The target is a JAB domain-containing protein from Sulfolobaceae: MKKEKIGLLLNDNSIVFLDNISNKENSFEIDAKIFYKYLPKLKAIIHTHNESCEPSIIDEVNMIYWNVPWIITSKKCIKAYTISSFRVFEIDINSLISKELKDLLMKLL

The starting binder is: MYIENAEELRNILVGTLSVLRRSKKKGVSREKLREAWNELLKFLEEQPGYDSWSEEMREIARDGIEEAEKIINN

In silico complex, binder last:
């Protein structure tokens, strides 16, 4: 699968996966209304990549205004990030999710 | 996130411009810089009250656009 996916990790540790409504490869579009519905209880954003778990320039821009921790996952890796003073820093993913959830997320790709 | 005032808008623009500058130094292509900038513009246009922004907020946005064009185009 080449479409990127977005998941919303909520404060109760549940995950809501959003439909990517784009019909283009390597493109991402979601219904912002759904995103705003969950915003008050949002713990982190989960974003899938095909290979690298490093944020792209587009990811970094989105982190500026969706300013919660981000989890980037692929078949090969899973990493967590936060932004401070407009710079991205890797943080300990175990602070955000359990080992069991981490293993599950890596398998979903 | 909702942008509710000029300070929030300024911070988002400053942060995005900082990302563009660092990425340009790293050799990110003009096309990718443009894509990233367009993501911010889309986010701004989707903001509730975008059409009702104060003149101060409009000026902040215009200044940010001008600076982004300088970064992207050299």
């Amino acid at each position: 699968m080449k479409k990127e996916k977005i998941g919303l990790l909520l404060n109760d540790n549940s995950i809501v996966f959003l439909d990517n409504i784009s019909n283009k490869e390597n493109s991402f579009e979601i219904d912002a209304k759904i995103f705003y519905k969950y915003l008050p209880k949002l713990k982190a954003i989960i974003h899938t990549h095909n290979e690298s778990c490093e944020p792209s320039i587009i990811d970094e821009v989105n982190m500026i205004y969706w300013n919660v921790p981000w989890i980037i996952t692929s078949k090969k890796c899973i990493k967590a990030y936060t932004i401070s003073s407009f710079r991205v820093f890797e943080i300990d993913i175990n602070s955000l999710i359990s080992k069991e959830l981490k293993d599950l997320l890596m398998k979903l790709l | 996130m909702y942008i509710e005032n000029a300070e929030e808008l300024r911070n988002i623009l400053v942060g995005t411009l900082s990302v563009l500058r660092r990425s340009k130094k790293k050799g990110v292509s003009r096309e990718k810089l443009r894509e990233a900038w367009n993501e911010l513009l889309k986010f701004l246009e989707e903001q509730p009250g975008y059409d009702s922004w104060s003149e101060e907020m409009r000026e902040i946005a215009r200044d940010g656009i001008e600076e982004a064009e300088k970064i992207i185009n050299n």

The target site combines aromatic Y36, Y65, W66 and F86 with a helical stretch carrying I57, I58, E60, V61, N62 and I64. All structures and binding effects here are computed, not measured. Every edit is to the binder, and each variant is compared with the incumbent, the best design so far.

Problem: What do M1→Y, V19→I, L33→S and E35→I do together?

Solution: They are expected to hurt badly. Binder M1 loses its seat on target W66, and V19 on target E60 and I64, as no reliable complex emerges. No single edit can be blamed.

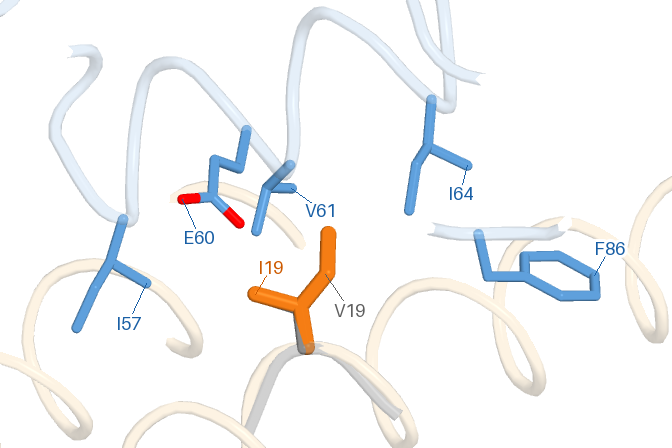
V19→I beside target I57, E60, V61, I64 and F86, with the old side chain gray, the new one orange and the target blue. The close-ups each come from a single predicted structure, whose polar contacts are dashed; the discussion ignores those that don't recur across predictions.

Problem: How do L20→V, L33→I, E35→V and K42→D fare?

Solution: Predicted affinity is far lower, and the binder's placement becomes uncertain. The original residues graze target I57 or I58 at most, so contacts offer little explanation. Perhaps the new side chains, all poorer helix formers, weaken the fold.

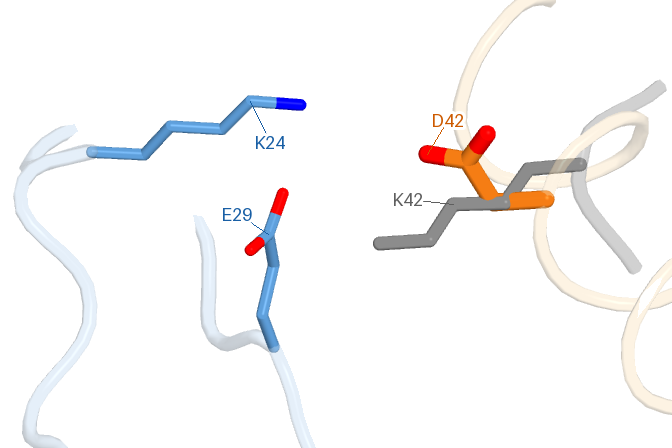
K42→D with target K24 and E29.

Problem: What about L40→F alone?

Solution: This edit is expected to hurt greatly. In the binder's second helix, L40 rests against target Y65, whereas phenylalanine yields no dependable pose. The rigid ring may not fit where leucine does.

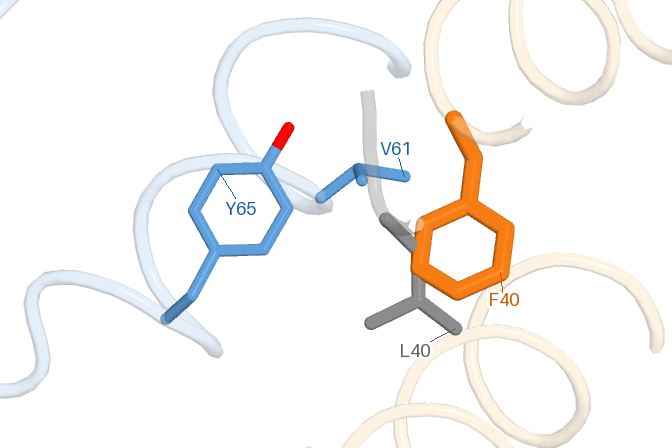
L40→F with target V61 and Y65.

Problem: What follows from V14→I, V19→Y, K32→R and L40→T?

Solution: Predicted affinity falls sharply, with no convincing docking. Three edits disturb packing positions: binder V14 on target F86, V19 on E60 and I64, and L40 on Y65. Their effects cannot be separated.

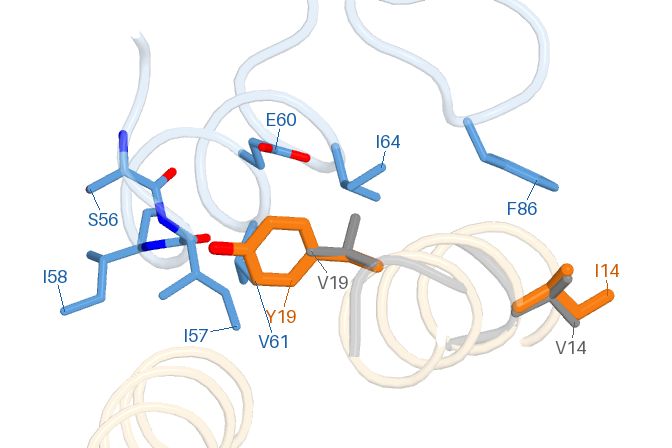
V19→Y and V14→I laid onto the earlier pose, near target I57, E60, I64 and F86.

Problem: Do Y2→F, G15→R, R22→S and L40→Y help or hurt?

Solution: They are expected to hurt, and the pose is unresolved. Serine cannot match binder R22's reach to the target F86 backbone, and position 40 again receives a ring. Either could contribute.

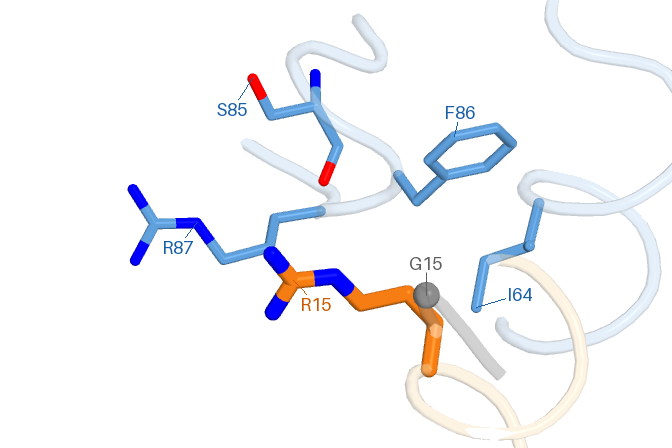
G15→R with target I64, S85, F86 and R87.

Problem: What does V14→E do in the first helix?

Solution: Predicted affinity is about the same. Glutamate lies against target F86 as valine does, suggesting a contact exposed enough to tolerate charge. The starting design remains the incumbent.

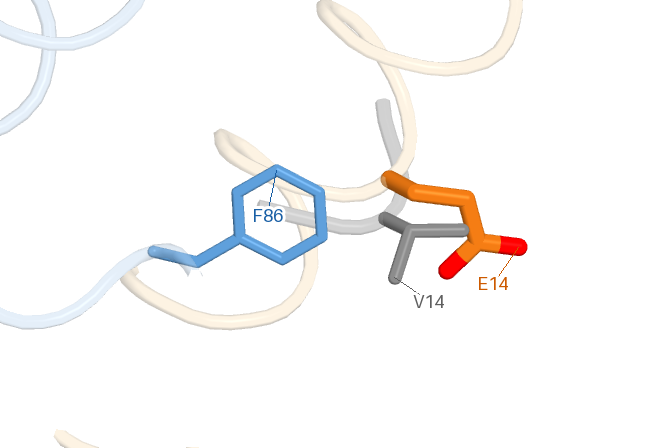
V14→E with target F86.

Problem: What happens with Q47→N, in a loop?

Solution: It is expected to help. Glutamine only brushes target Y36, while asparagine hydrogen-bonds to both Y36 and Y65, probably because the shorter side chain positions its amide better. Elsewhere, binder R22 trades its backbone bond for a salt bridge with target E60. This variant becomes the incumbent.

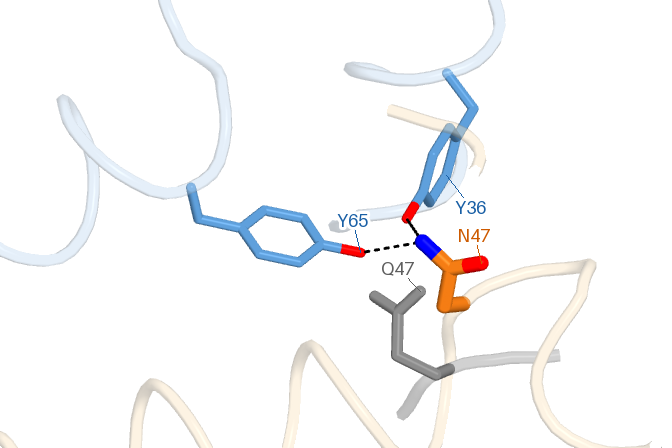
Q47→N with target Y36 and Y65.

Problem: How do V19→I, R22→E, L40→K and N47→A compare?

Solution: Predicted affinity is much lower, and no trustworthy complex forms. Alanine cannot make N47's hydrogen bonds, and glutamate at 22 would repel target E60. Both are plausible causes, though neither is isolated.

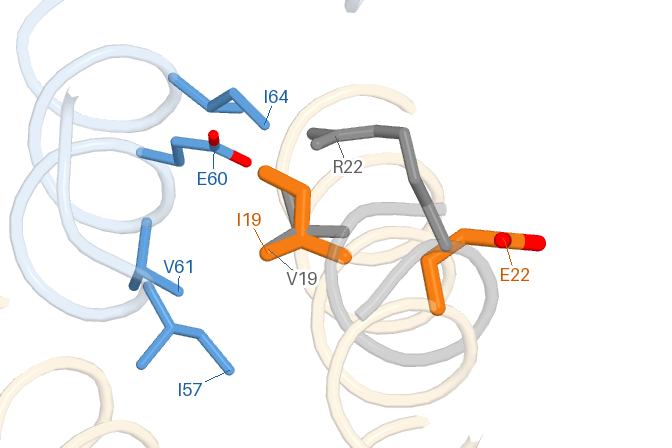
V19→I and R22→E with target I57, E60, V61 and I64.

Problem: What is the effect of E39→D, in the second helix?

Solution: The edit is expected to hurt. Glutamate leans on target V61 and hydrogen-bonds to N62, but aspartate merely skims I58 and N62. With charge unchanged, reach seems to be what matters.

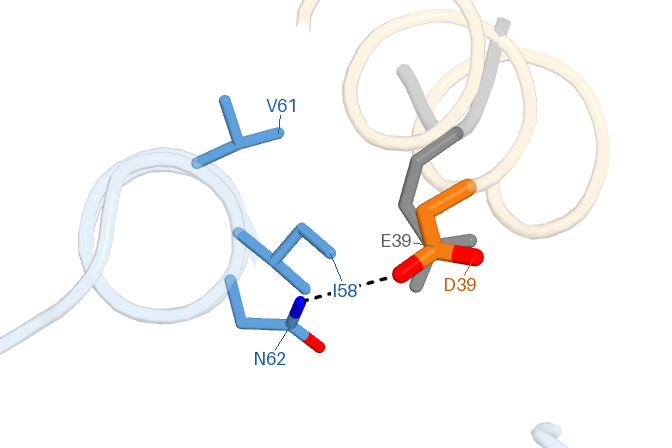
E39→D with target I58, V61 and N62.

Problem: And P48→V, in the loop?

Solution: Predicted affinity drops steeply. Proline sits against target Y36, while valine finds no lasting contact, and binder R22 loses its salt bridge. Proline's rigidity may also hold neighbouring N47 in place.

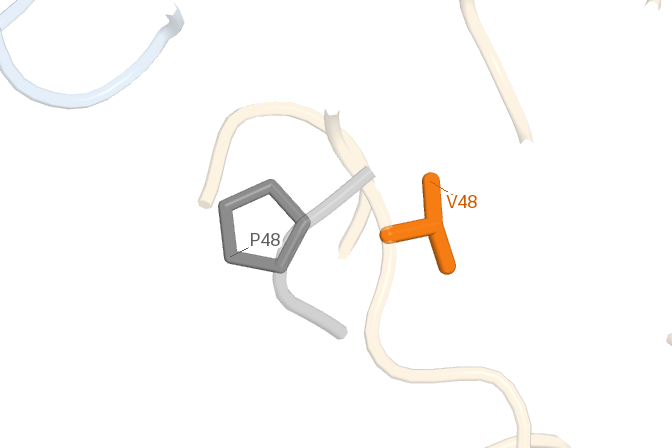
P48→V, with the old binder laid onto the new pose and no target residue close enough to draw.

Problem: What comes of F43→L?

Solution: Predicted affinity is higher. Leucine keeps phenylalanine's packing on target Y65 and W66 and its backbone hydrogen bond to Y65. It gives up target N62, against which binder E39 now packs. The smaller side chain may let the second helix settle better, although R22's salt bridge is lost. The edit is carried forward.

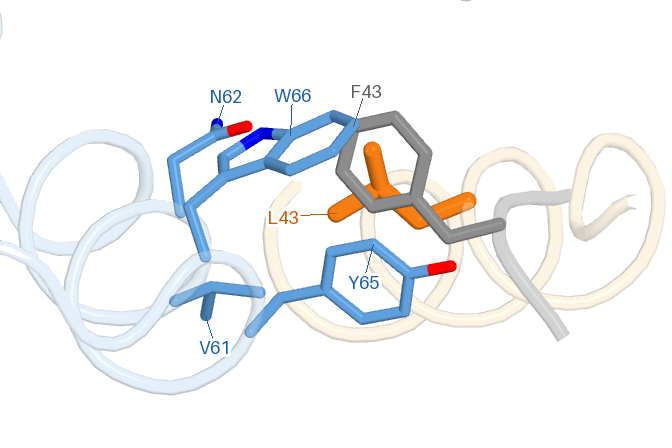
F43→L with target V61, N62, Y65 and W66.

Problem: Does N11→S matter?

Solution: It is expected to make little difference. Both small polar residues touch target F86 from the first helix, so the amide appears dispensable. The incumbent keeps N11.

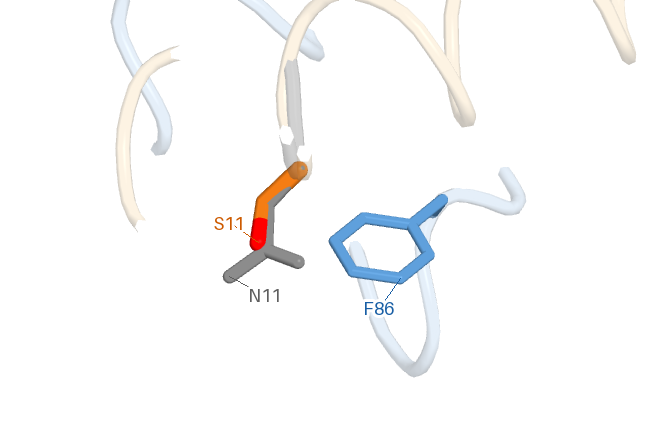
N11→S with target F86.

Problem: What results from Y2→K, A36→S, L40→E and L43→Y?

Solution: The set is expected to hurt severely, leaving no credible pose. Binder A36, against target I57, turns polar, L40 gains a charge, and a ring returns beside target Y65 and W66. Any of these might spoil the fit.

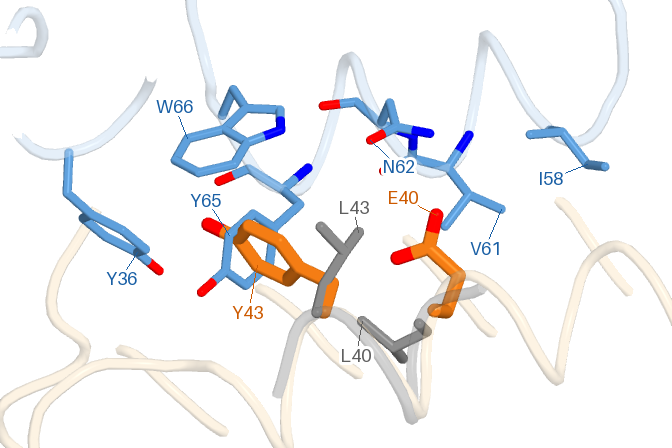
L43→Y and L40→E laid onto the earlier pose, near target V61, N62, Y65 and W66.

Problem: Where do Y2→I, T16→V, S23→Y and E35→A lead?

Solution: To higher predicted affinity. Binder I2 packs against target Y36, which tyrosine only grazes in the incumbent. V16 swaps a hydroxyl for a methyl and adds target I64 to its V61 contact. Y23 reaches beyond serine to cover target I57 and E60, hydrogen-bonding to the latter. A35 stays marginal, and R22 regains its salt bridge. The credit cannot be divided, and all four edits join the incumbent.

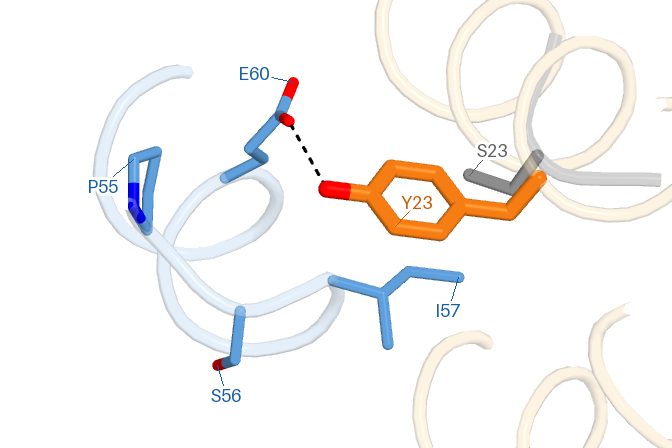
S23→Y with target P55, S56, I57 and E60.

Problem: What does N11→I change?

Solution: Predicted affinity is essentially level. Isoleucine meets target F86 just as asparagine and serine do, so hydrophobicity seems to earn nothing here. N11 stays.

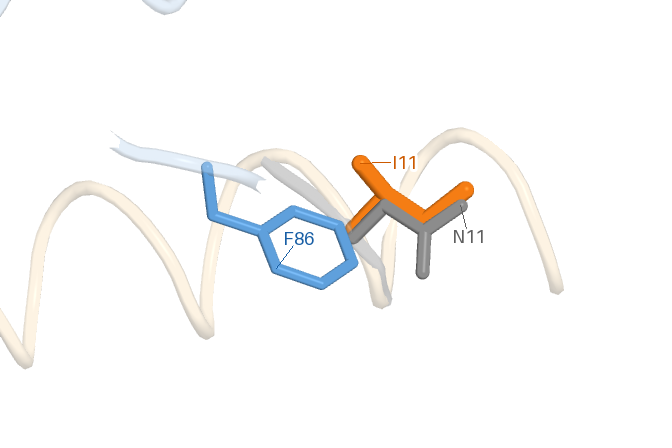
N11→I with target F86.

Problem: How does L20→R fare in the first helix?

Solution: It is expected to hurt. Both side chains scarcely reach target I57, but binder I12 leaves target Y65 and E39 leaves V61, despite new contacts elsewhere. Leucine may support the binder's own helix packing, making the damage indirect.

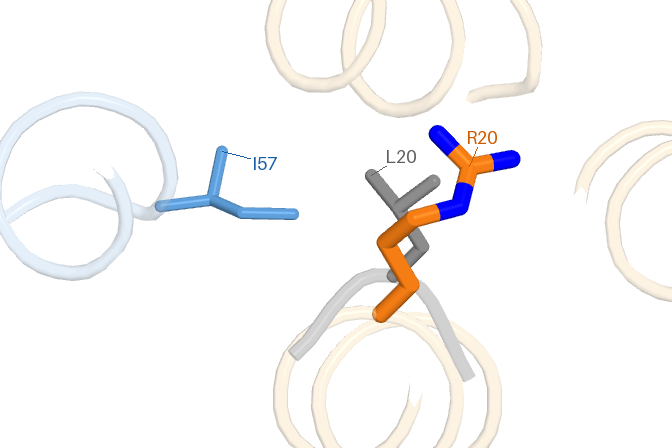
L20→R with target I57.

The best design carries Y2→I, T16→V, S23→Y, E35→A, F43→L and Q47→N, and its predicted affinity is far higher than the starting binder's: MIIENAEELRNILVGVLSVLRRYKKKGVSREKLRAAWNELLKLLEENPGYDSWSEEMREIARDGIEEAEKIINN

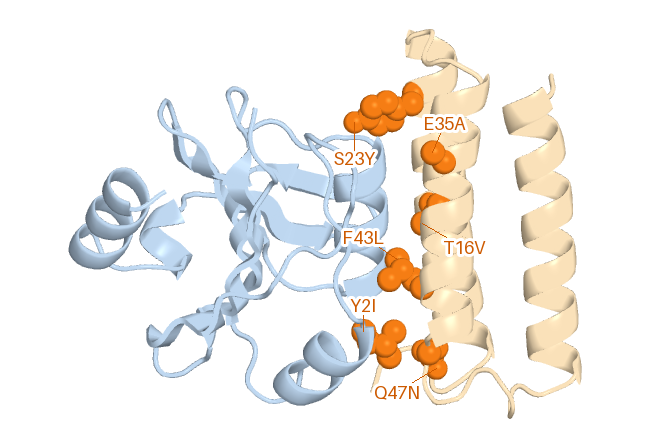
The final complex, with the target pale blue, the binder pale orange and the changed side chains as orange spheres.

Around target Y36, Y65 and W66, the predictions favor leucine at binder position 43, asparagine at 47 for hydrogen bonding, and proline at 48, with I2 and I12 adding nonpolar contact. Along target I57 to I64, they favor compact nonpolar residues at binder positions 16, 19 and 36, a glutamate at 39 long enough to reach target N62, and R22 and Y23 as partners for target E60. Support for 2, 16, 19, 22, 23 and 36 comes only from contacts and combined edits.

Binder positions 11 and 14, beside target F86, appear tolerant. The predictions argue against shortening E39, putting valine at 48, and replacing leucine with arginine at 20 or phenylalanine at 40, even though those two leucines make little contact with the target in the best design.